Researcher: The target is an AsnC/Lrp ligand-binding-domain protein from Salipiger, and the site is an exposed helix with its neighbouring loops and strand. The binder is an antibody Fv, numbered sequentially along each chain.

The target sequence is: MTTCVFVQIRCTPGTTYKVAEEIALREIHSELYSTSGEWDLLVKLYIPEGSDVGHYINEQLADVPGIERTLTTLTFKAF

The starting design is: VH: QVQLVQSGAEVKKPGASVKVSCKAFGYTYHVKTIHWVRQAPGQGLEWVGWIDRKEPETNYAQKFQGRVTMTRDTSISTAYMELSRLRSDDTAVYYCARGVFGPTLIDIWGQGTMVTVSS VL: DIQMTQSPSSVSASVGDRVTIACRASESIRDRLNWYQQRPGKAPQLLIYAADSLRSGVPSRFSGSGSGTDFTLTINSLQPEDFATYYCQQGYTSTSTFGGGTKLEIK

Predicted structure:
């Protein structure tokens, strides 16, 4: 019942490496990528069983300096 | 939390080789790159090189090129550093450490392995 | 390789003092500088990354600054546990380089 989610992150200009380093040091992600376009990072992570998805993500990321906005995508099935 | 546990102390004669192991515990997907750093008694830290998980790719400090070989076995989450043609000034504690963002940031260190090279 | 020069090589200070340790790179490394603390008989531990970012769990009395070639580590109000050796490390190139270290001793 662990839920897989993807979080796209928009970073303050010039901070993408620092944001990615902090995510990696905290071991939040299962996968972490830099991306082109309007988003700077893509994080794959798993929500612990019994946790509120929105609360968990906020708890993990809210105090990471340099994050301007996020977009969370829930998943239902892997094919 | 990732932990790195190294093999025990080694005593070698000049001209021999040593192979130090570094086993990762925890969520080992986060162990993408392993660095090796040594410290001679009373001296500073000296970077030896790194190995990634991919092909794997290796990168060695110029001083060690031709004498060091780094390998890893992902099935047992273990990295190895082999140093050949040992000489007395290779006596040091050898640390493995996790690299974050490939080769640039080192955050988690093993306990160190003392390698003594004496005649 | 990029040469990293630390100064001073040692410093003697008292609990409560403010200490500044310098690190200079032989060429620009932008903000790709990390600081490590090593207590006697222990492995190094990451304190600061990206020149000025404190690792989670590191006391706020530690701070880092600088960019390009000149960097400093500052420890405000030294505590007994801060007496250790400090190393800078460049993470700009695919090969890495440590500074020579600064030993912080109790006065």

Modeller: Every structure and outcome here comes from prediction, not measurement. At the start, the light chain meets the target's charged K18, E21 and E22, the heavy chain reaches from Y17 to E31, and both close around the target's L25.

Researcher: Light-chain R32 forms a salt bridge with target E21, and light-chain R55 grazes target L25. Could R32→Y with R55→G give the binder a tighter hold?

Modeller: No, the predicted hold is looser, so the starting design remains the current lead. The mutant cannot be placed reliably on the target. Losing the salt bridge is a plausible cause, but the two replacements cannot be judged separately.

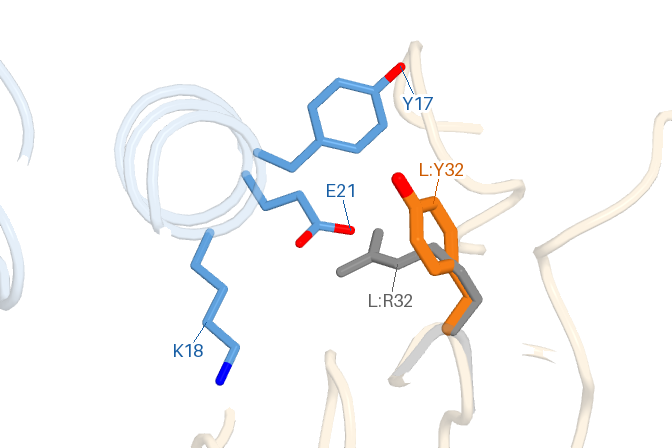
Light-chain R32→Y, overlaid on the starting pose, with the old side chain gray, the new one orange, and target Y17, K18 and E21 blue. Throughout, dashed lines are the polar contacts of just the one model drawn; the discussion ignores those that don't recur across predictions.

Researcher: Heavy-chain Y29 rests against target S30 and E31. Is Y29→R expected to increase affinity?

Modeller: No real change is expected, and tyrosine stays. Arginine forms a salt bridge with target E31, while light-chain Y49 gains packing against target E22. The new charge pair may simply offset the lost aromatic contact.

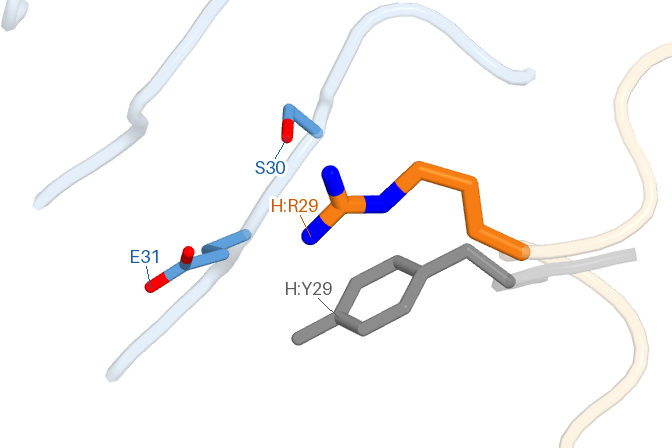
Heavy-chain Y29→R beside target S30 and E31.

Researcher: Heavy-chain H30 lies against target E27 and H29, hydrogen bonding to the latter's backbone. Would H30→Y strengthen the grip?

Modeller: No, predicted binding stays roughly where it is, so histidine is kept. Tyrosine touches the same residues and hydrogen bonds to both backbones. The extra bond may barely repay the cost of displacing water.

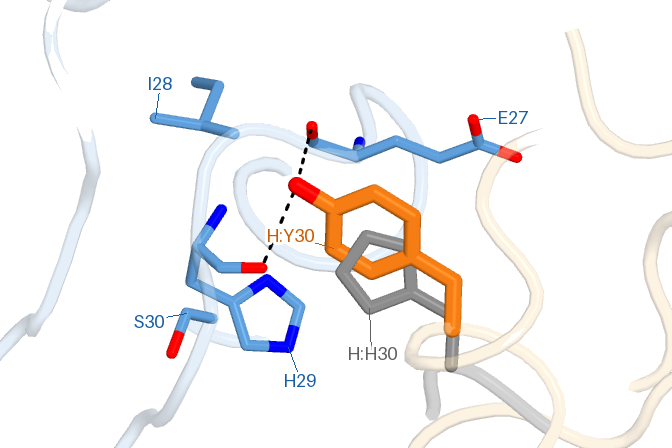
Heavy-chain H30→Y along target residues E27 to S30.

Researcher: Light-chain S56 has no lasting contact with the target. Could S56→R tighten the hold?

Modeller: Yes, a tighter hold is predicted, and this mutant becomes the current lead. Arginine lies against target R26 and forms a salt bridge with target D63, while light-chain Y49 gains packing against target E22. The longer side chain's new contacts apparently outweigh repulsion from R26.

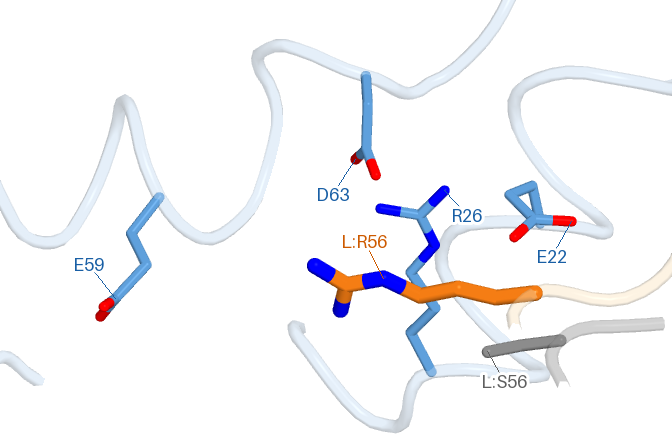
Light-chain S56→R near target R26 and D63.

Researcher: Heavy-chain F101 covers target Y17, A20 and E21, and light-chain R56 engages target R26 and D63. Is F101→I together with R56→S expected to raise affinity?

Modeller: No, it is expected to stay similar, and neither replacement is kept. Isoleucine retains the ring's partners and adds target A24. Serine gives up the arginine's contacts, and light-chain Y49 loses its packing against target E22. Since serine alone fares worse than arginine, isoleucine may be compensating.

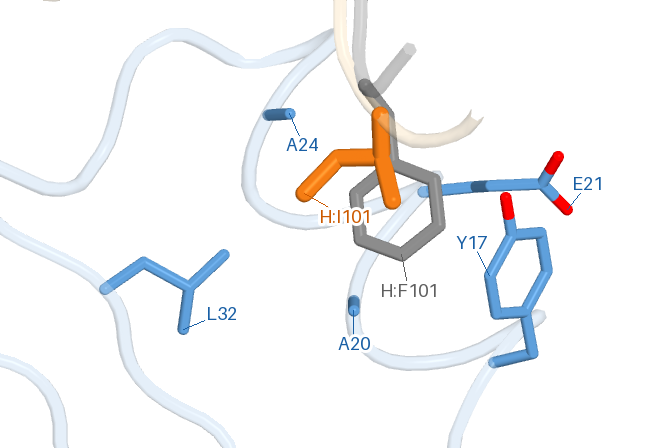
Heavy-chain F101→I among target Y17, A20, E21 and A24.

Researcher: Heavy-chain L105, in CDR-H3, presses against target E21 and L25. Would L105→Y make the grip stronger?

Modeller: No, it weakens the modelled grip, so leucine stays. Tyrosine touches and hydrogen bonds to E21, but both it and light-chain L46 lose contact with target L25. Heavy-chain D107 also ends up near the like-charged target E27. A polar bond seems a poor trade for hydrophobic packing here.

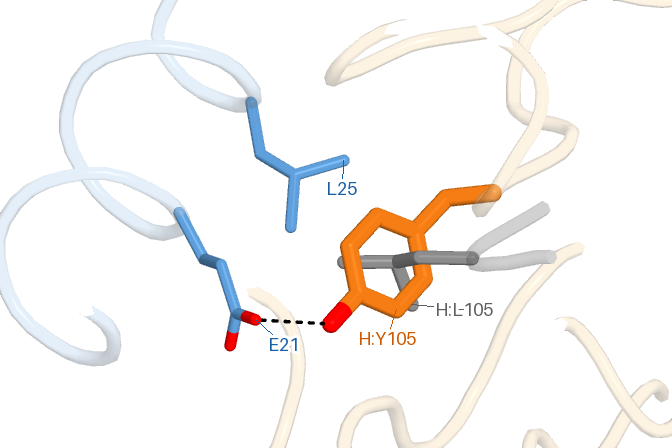
Heavy-chain L105→Y beside target E21 and L25.

Researcher: Light-chain Y49, a framework residue, lies across target E21, E22 and L25 and hydrogen bonds to E22. Could Y49→L give a tighter hold?

Modeller: No, the computed hold is looser, and the current lead stands. Leucine still touches E21 and L25 but loses E22 entirely. It probably lacks the reach for that glutamate, and it has no hydroxyl to offer.

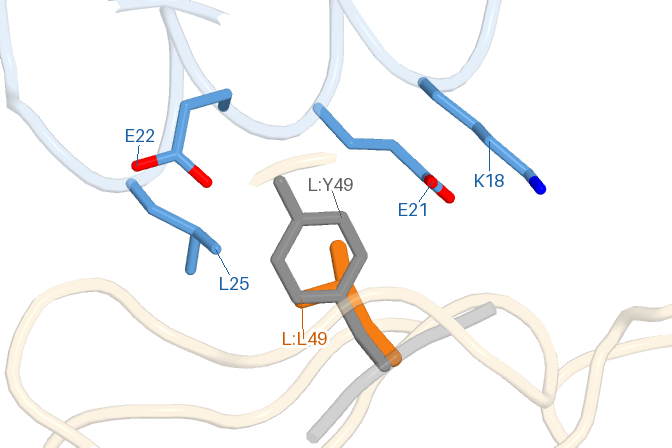
Light-chain Y49→L facing target E21, E22 and L25.

Researcher: Light-chain S53, in CDR-L2, only brushes target K18. Is S53→W expected to increase affinity?

Modeller: Yes, an increase is expected, and W53 joins light-chain R56 in the current lead. Tryptophan spreads over target T15, K18, V19 and P65, and light-chain D31 regains a salt bridge with K18. The broad ring likely covers nonpolar surface that serine leaves exposed.

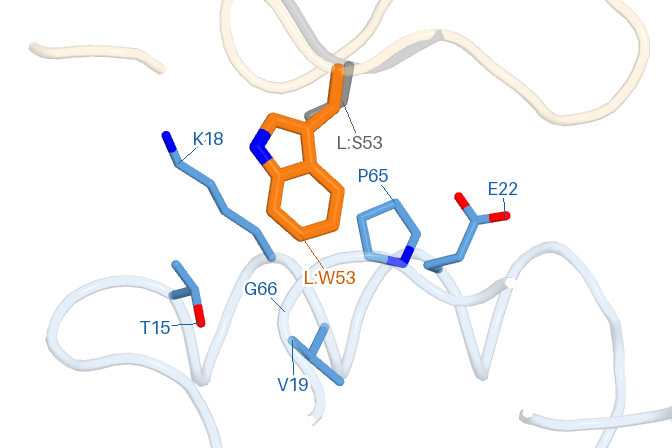
Light-chain S53→W near target T15, K18, V19 and P65.

Researcher: With light-chain W53 spanning that patch, would W53→F strengthen the grip?

Modeller: No, the predicted grip weakens, so tryptophan is retained. Phenylalanine keeps target K18 and P65 but misses T15 and V19. That suggests the size of the ring matters, beyond its being aromatic.

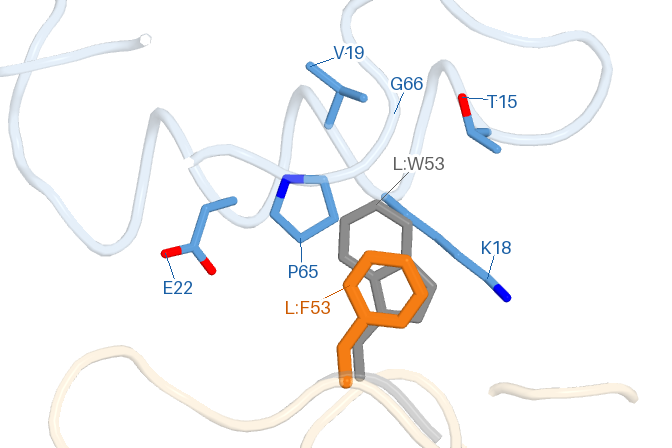
Light-chain W53→F near target T15, K18, V19 and P65.

Researcher: Light-chain D31, in CDR-L1, pairs its charge with target K18. Could D31→H tighten the binder's hold?

Modeller: No, a looser hold is predicted, and aspartate stays. Histidine makes no stable contact, and heavy-chain V100 loses its packing against target A24. Being mostly neutral, histidine is probably a poor substitute for an acid opposite lysine.

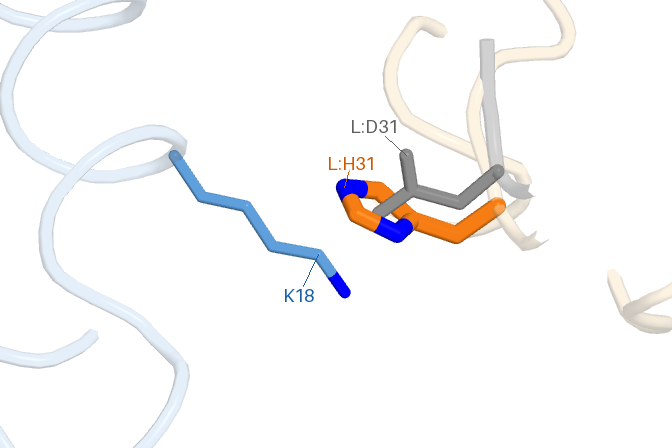
Light-chain D31→H with target K18.

Researcher: Light-chain R56 lies against the like-charged target R26 while pairing with target D63. Is R56→D expected to improve affinity?

Modeller: No, a large decrease is expected, so arginine remains. Aspartate touches R26 and forms a salt bridge with it, but now sits near the negative D63. With target E22 and E59 also in the area, this surface may favor a positive residue overall, which would fit arginine doing better than serine too.

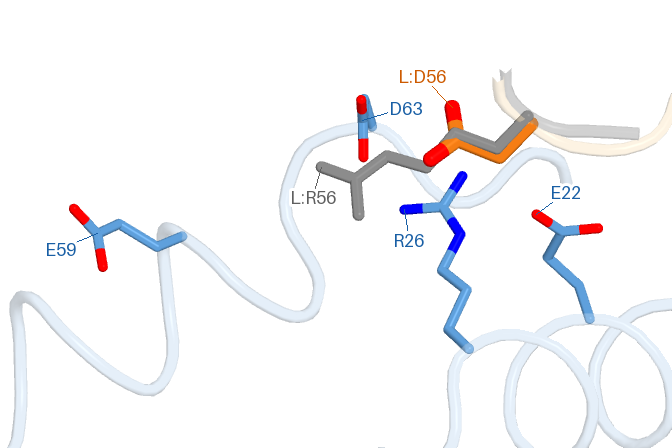
Light-chain R56→D among target E22, R26, E59 and D63.

Researcher: Light-chain Y49 still contacts target E21, E22 and L25, with its hydrogen bond to E22. Would Y49→V firm up the grip?

Modeller: No, the modelled grip is weaker, and tyrosine stays. Valine scarcely reaches E21 and L25. Target E22 instead forms a salt bridge with light-chain R55 and gains packing and a hydrogen bond from light-chain W53, which leaves target T15. These adjustments apparently cannot replace the tyrosine.

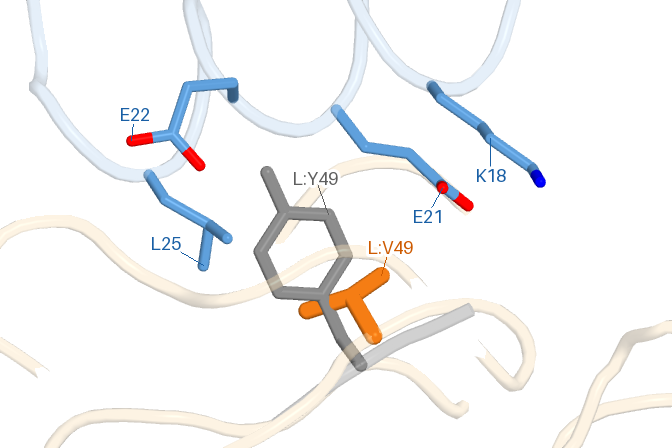
Light-chain Y49→V facing target E21, E22 and L25.

Researcher: Light-chain A50 sits against target K18. Could A50→W give a tighter hold?

Modeller: No, the predicted hold stays similar, and alanine is kept. Tryptophan touches K18 and hydrogen bonds to target E21, and heavy-chain Y29 picks up target E31. However, light-chain Y49 loses its packing against E21, so the gains and the loss may cancel.

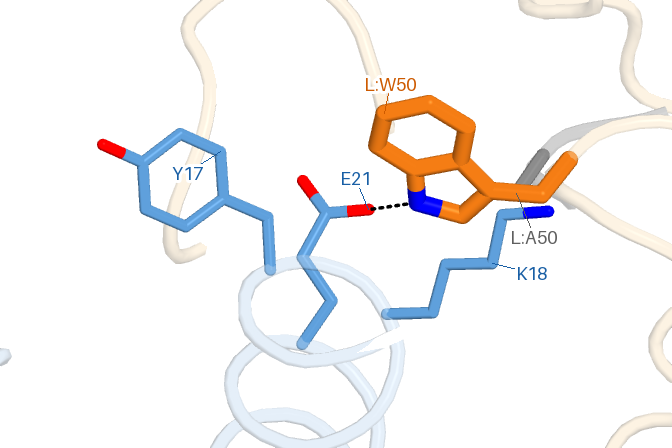
Light-chain A50→W beside target Y17, K18 and E21.

Researcher: In the current lead, heavy-chain F101 contacts target A20, E21 and A24. Is F101→L expected to increase affinity?

Modeller: Yes, higher affinity is expected, and leucine is carried forward. It touches the same residues, while heavy-chain Y27 gains contact with target S30. The contacts alone do not clearly explain the gain. A smaller aliphatic side chain may fit better against the alanines, consistent with the possible compensation by isoleucine earlier.

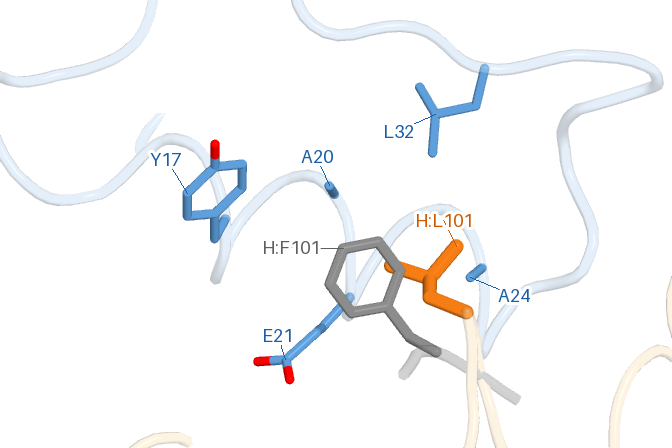
Heavy-chain F101→L among target Y17, A20, E21 and A24.

Researcher: Light-chain A50 still rests on target K18. Would A50→D strengthen the grip?

Modeller: No, computed binding is about the same, so alanine remains. Aspartate touches K18 without forming a salt bridge and lies near the negative target E21, while heavy-chain L101 adds contact with target Y17. Attraction and repulsion may roughly balance.

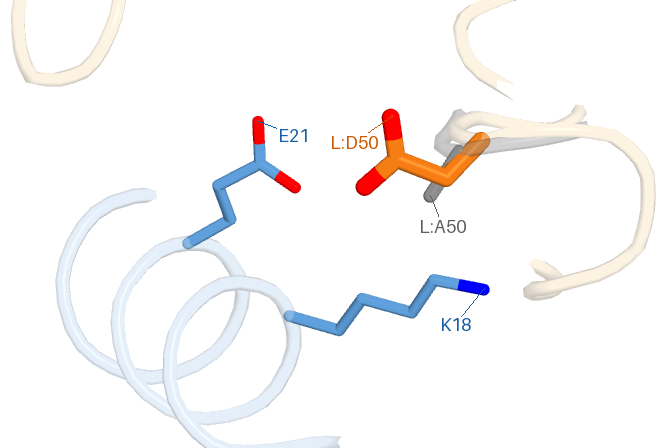
Light-chain A50→D beside target K18 and E21.

Researcher: Heavy-chain Y29 touches target S30, and heavy-chain V100 lies against target A24 and L25. Could Y29→G with V100→P tighten the hold?

Modeller: Yes, the predicted hold is tighter, and both enter the current lead. Glycine has no persistent contact and proline only skims A24 and L25, so contacts do not explain the result. Glycine frees a backbone and proline restricts it, so loop shape may be involved, but neither replacement can be credited alone.

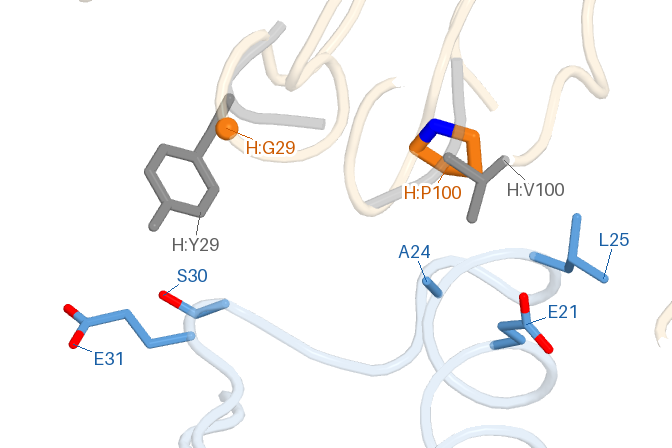
Heavy-chain V100→P and Y29→G with target A24, L25, S30 and E31.

Researcher: Which design comes out best overall?

Modeller: The one carrying light-chain S53→W and S56→R with heavy-chain Y29→G, V100→P and F101→L. It is predicted to bind far better than the start, with a confidently modelled interface.

Its sequence is: VH: QVQLVQSGAEVKKPGASVKVSCKAFGYTGHVKTIHWVRQAPGQGLEWVGWIDRKEPETNYAQKFQGRVTMTRDTSISTAYMELSRLRSDDTAVYYCARGPLGPTLIDIWGQGTMVTVSS VL: DIQMTQSPSSVSASVGDRVTIACRASESIRDRLNWYQQRPGKAPQLLIYAADWLRRGVPSRFSGSGSGTDFTLTINSLQPEDFATYYCQQGYTSTSTFGGGTKLEIK

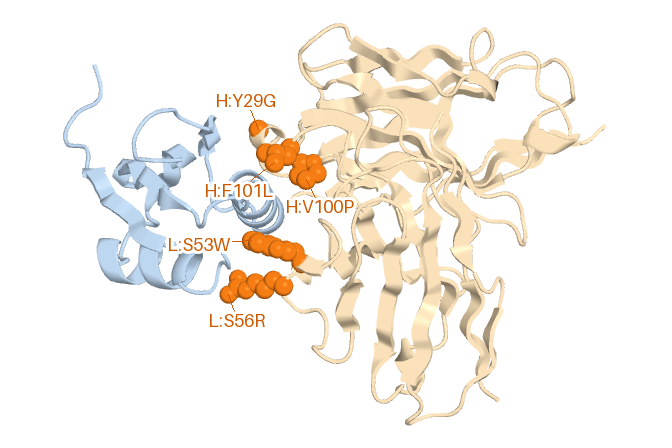
The final complex, with the target pale blue, the binder pale orange, and side chains that differ from the start as orange spheres.

Researcher: What does this target want from a binder?

Modeller: The predictions favor hydrophobic cover along the target's helix, bordered by matching charges. Heavy-chain L105 and light-chain L46 and Y49 surround target L25, with the tyrosine also bonding to target E22. Leucine suits heavy-chain 101, against target A20 and A24, and tryptophan suits light-chain 53, across target T15, K18, V19 and P65.

For charges, they favor aspartate at light-chain 31 opposite target K18 and arginine at light-chain 56 opposite target D63. Light-chain R32 and heavy-chain R98 pair with target E21 and E27 respectively, though neither is varied alone. Heavy-chain G29 and P100 are favored as a pair, while the alternatives at heavy-chain 30 and light-chain 50 make little difference.

The predictions argue against shrinking the ring at light-chain 53, putting leucine or valine at light-chain 49, tyrosine at heavy-chain 105 or histidine at light-chain 31, and above all against aspartate at light-chain 56.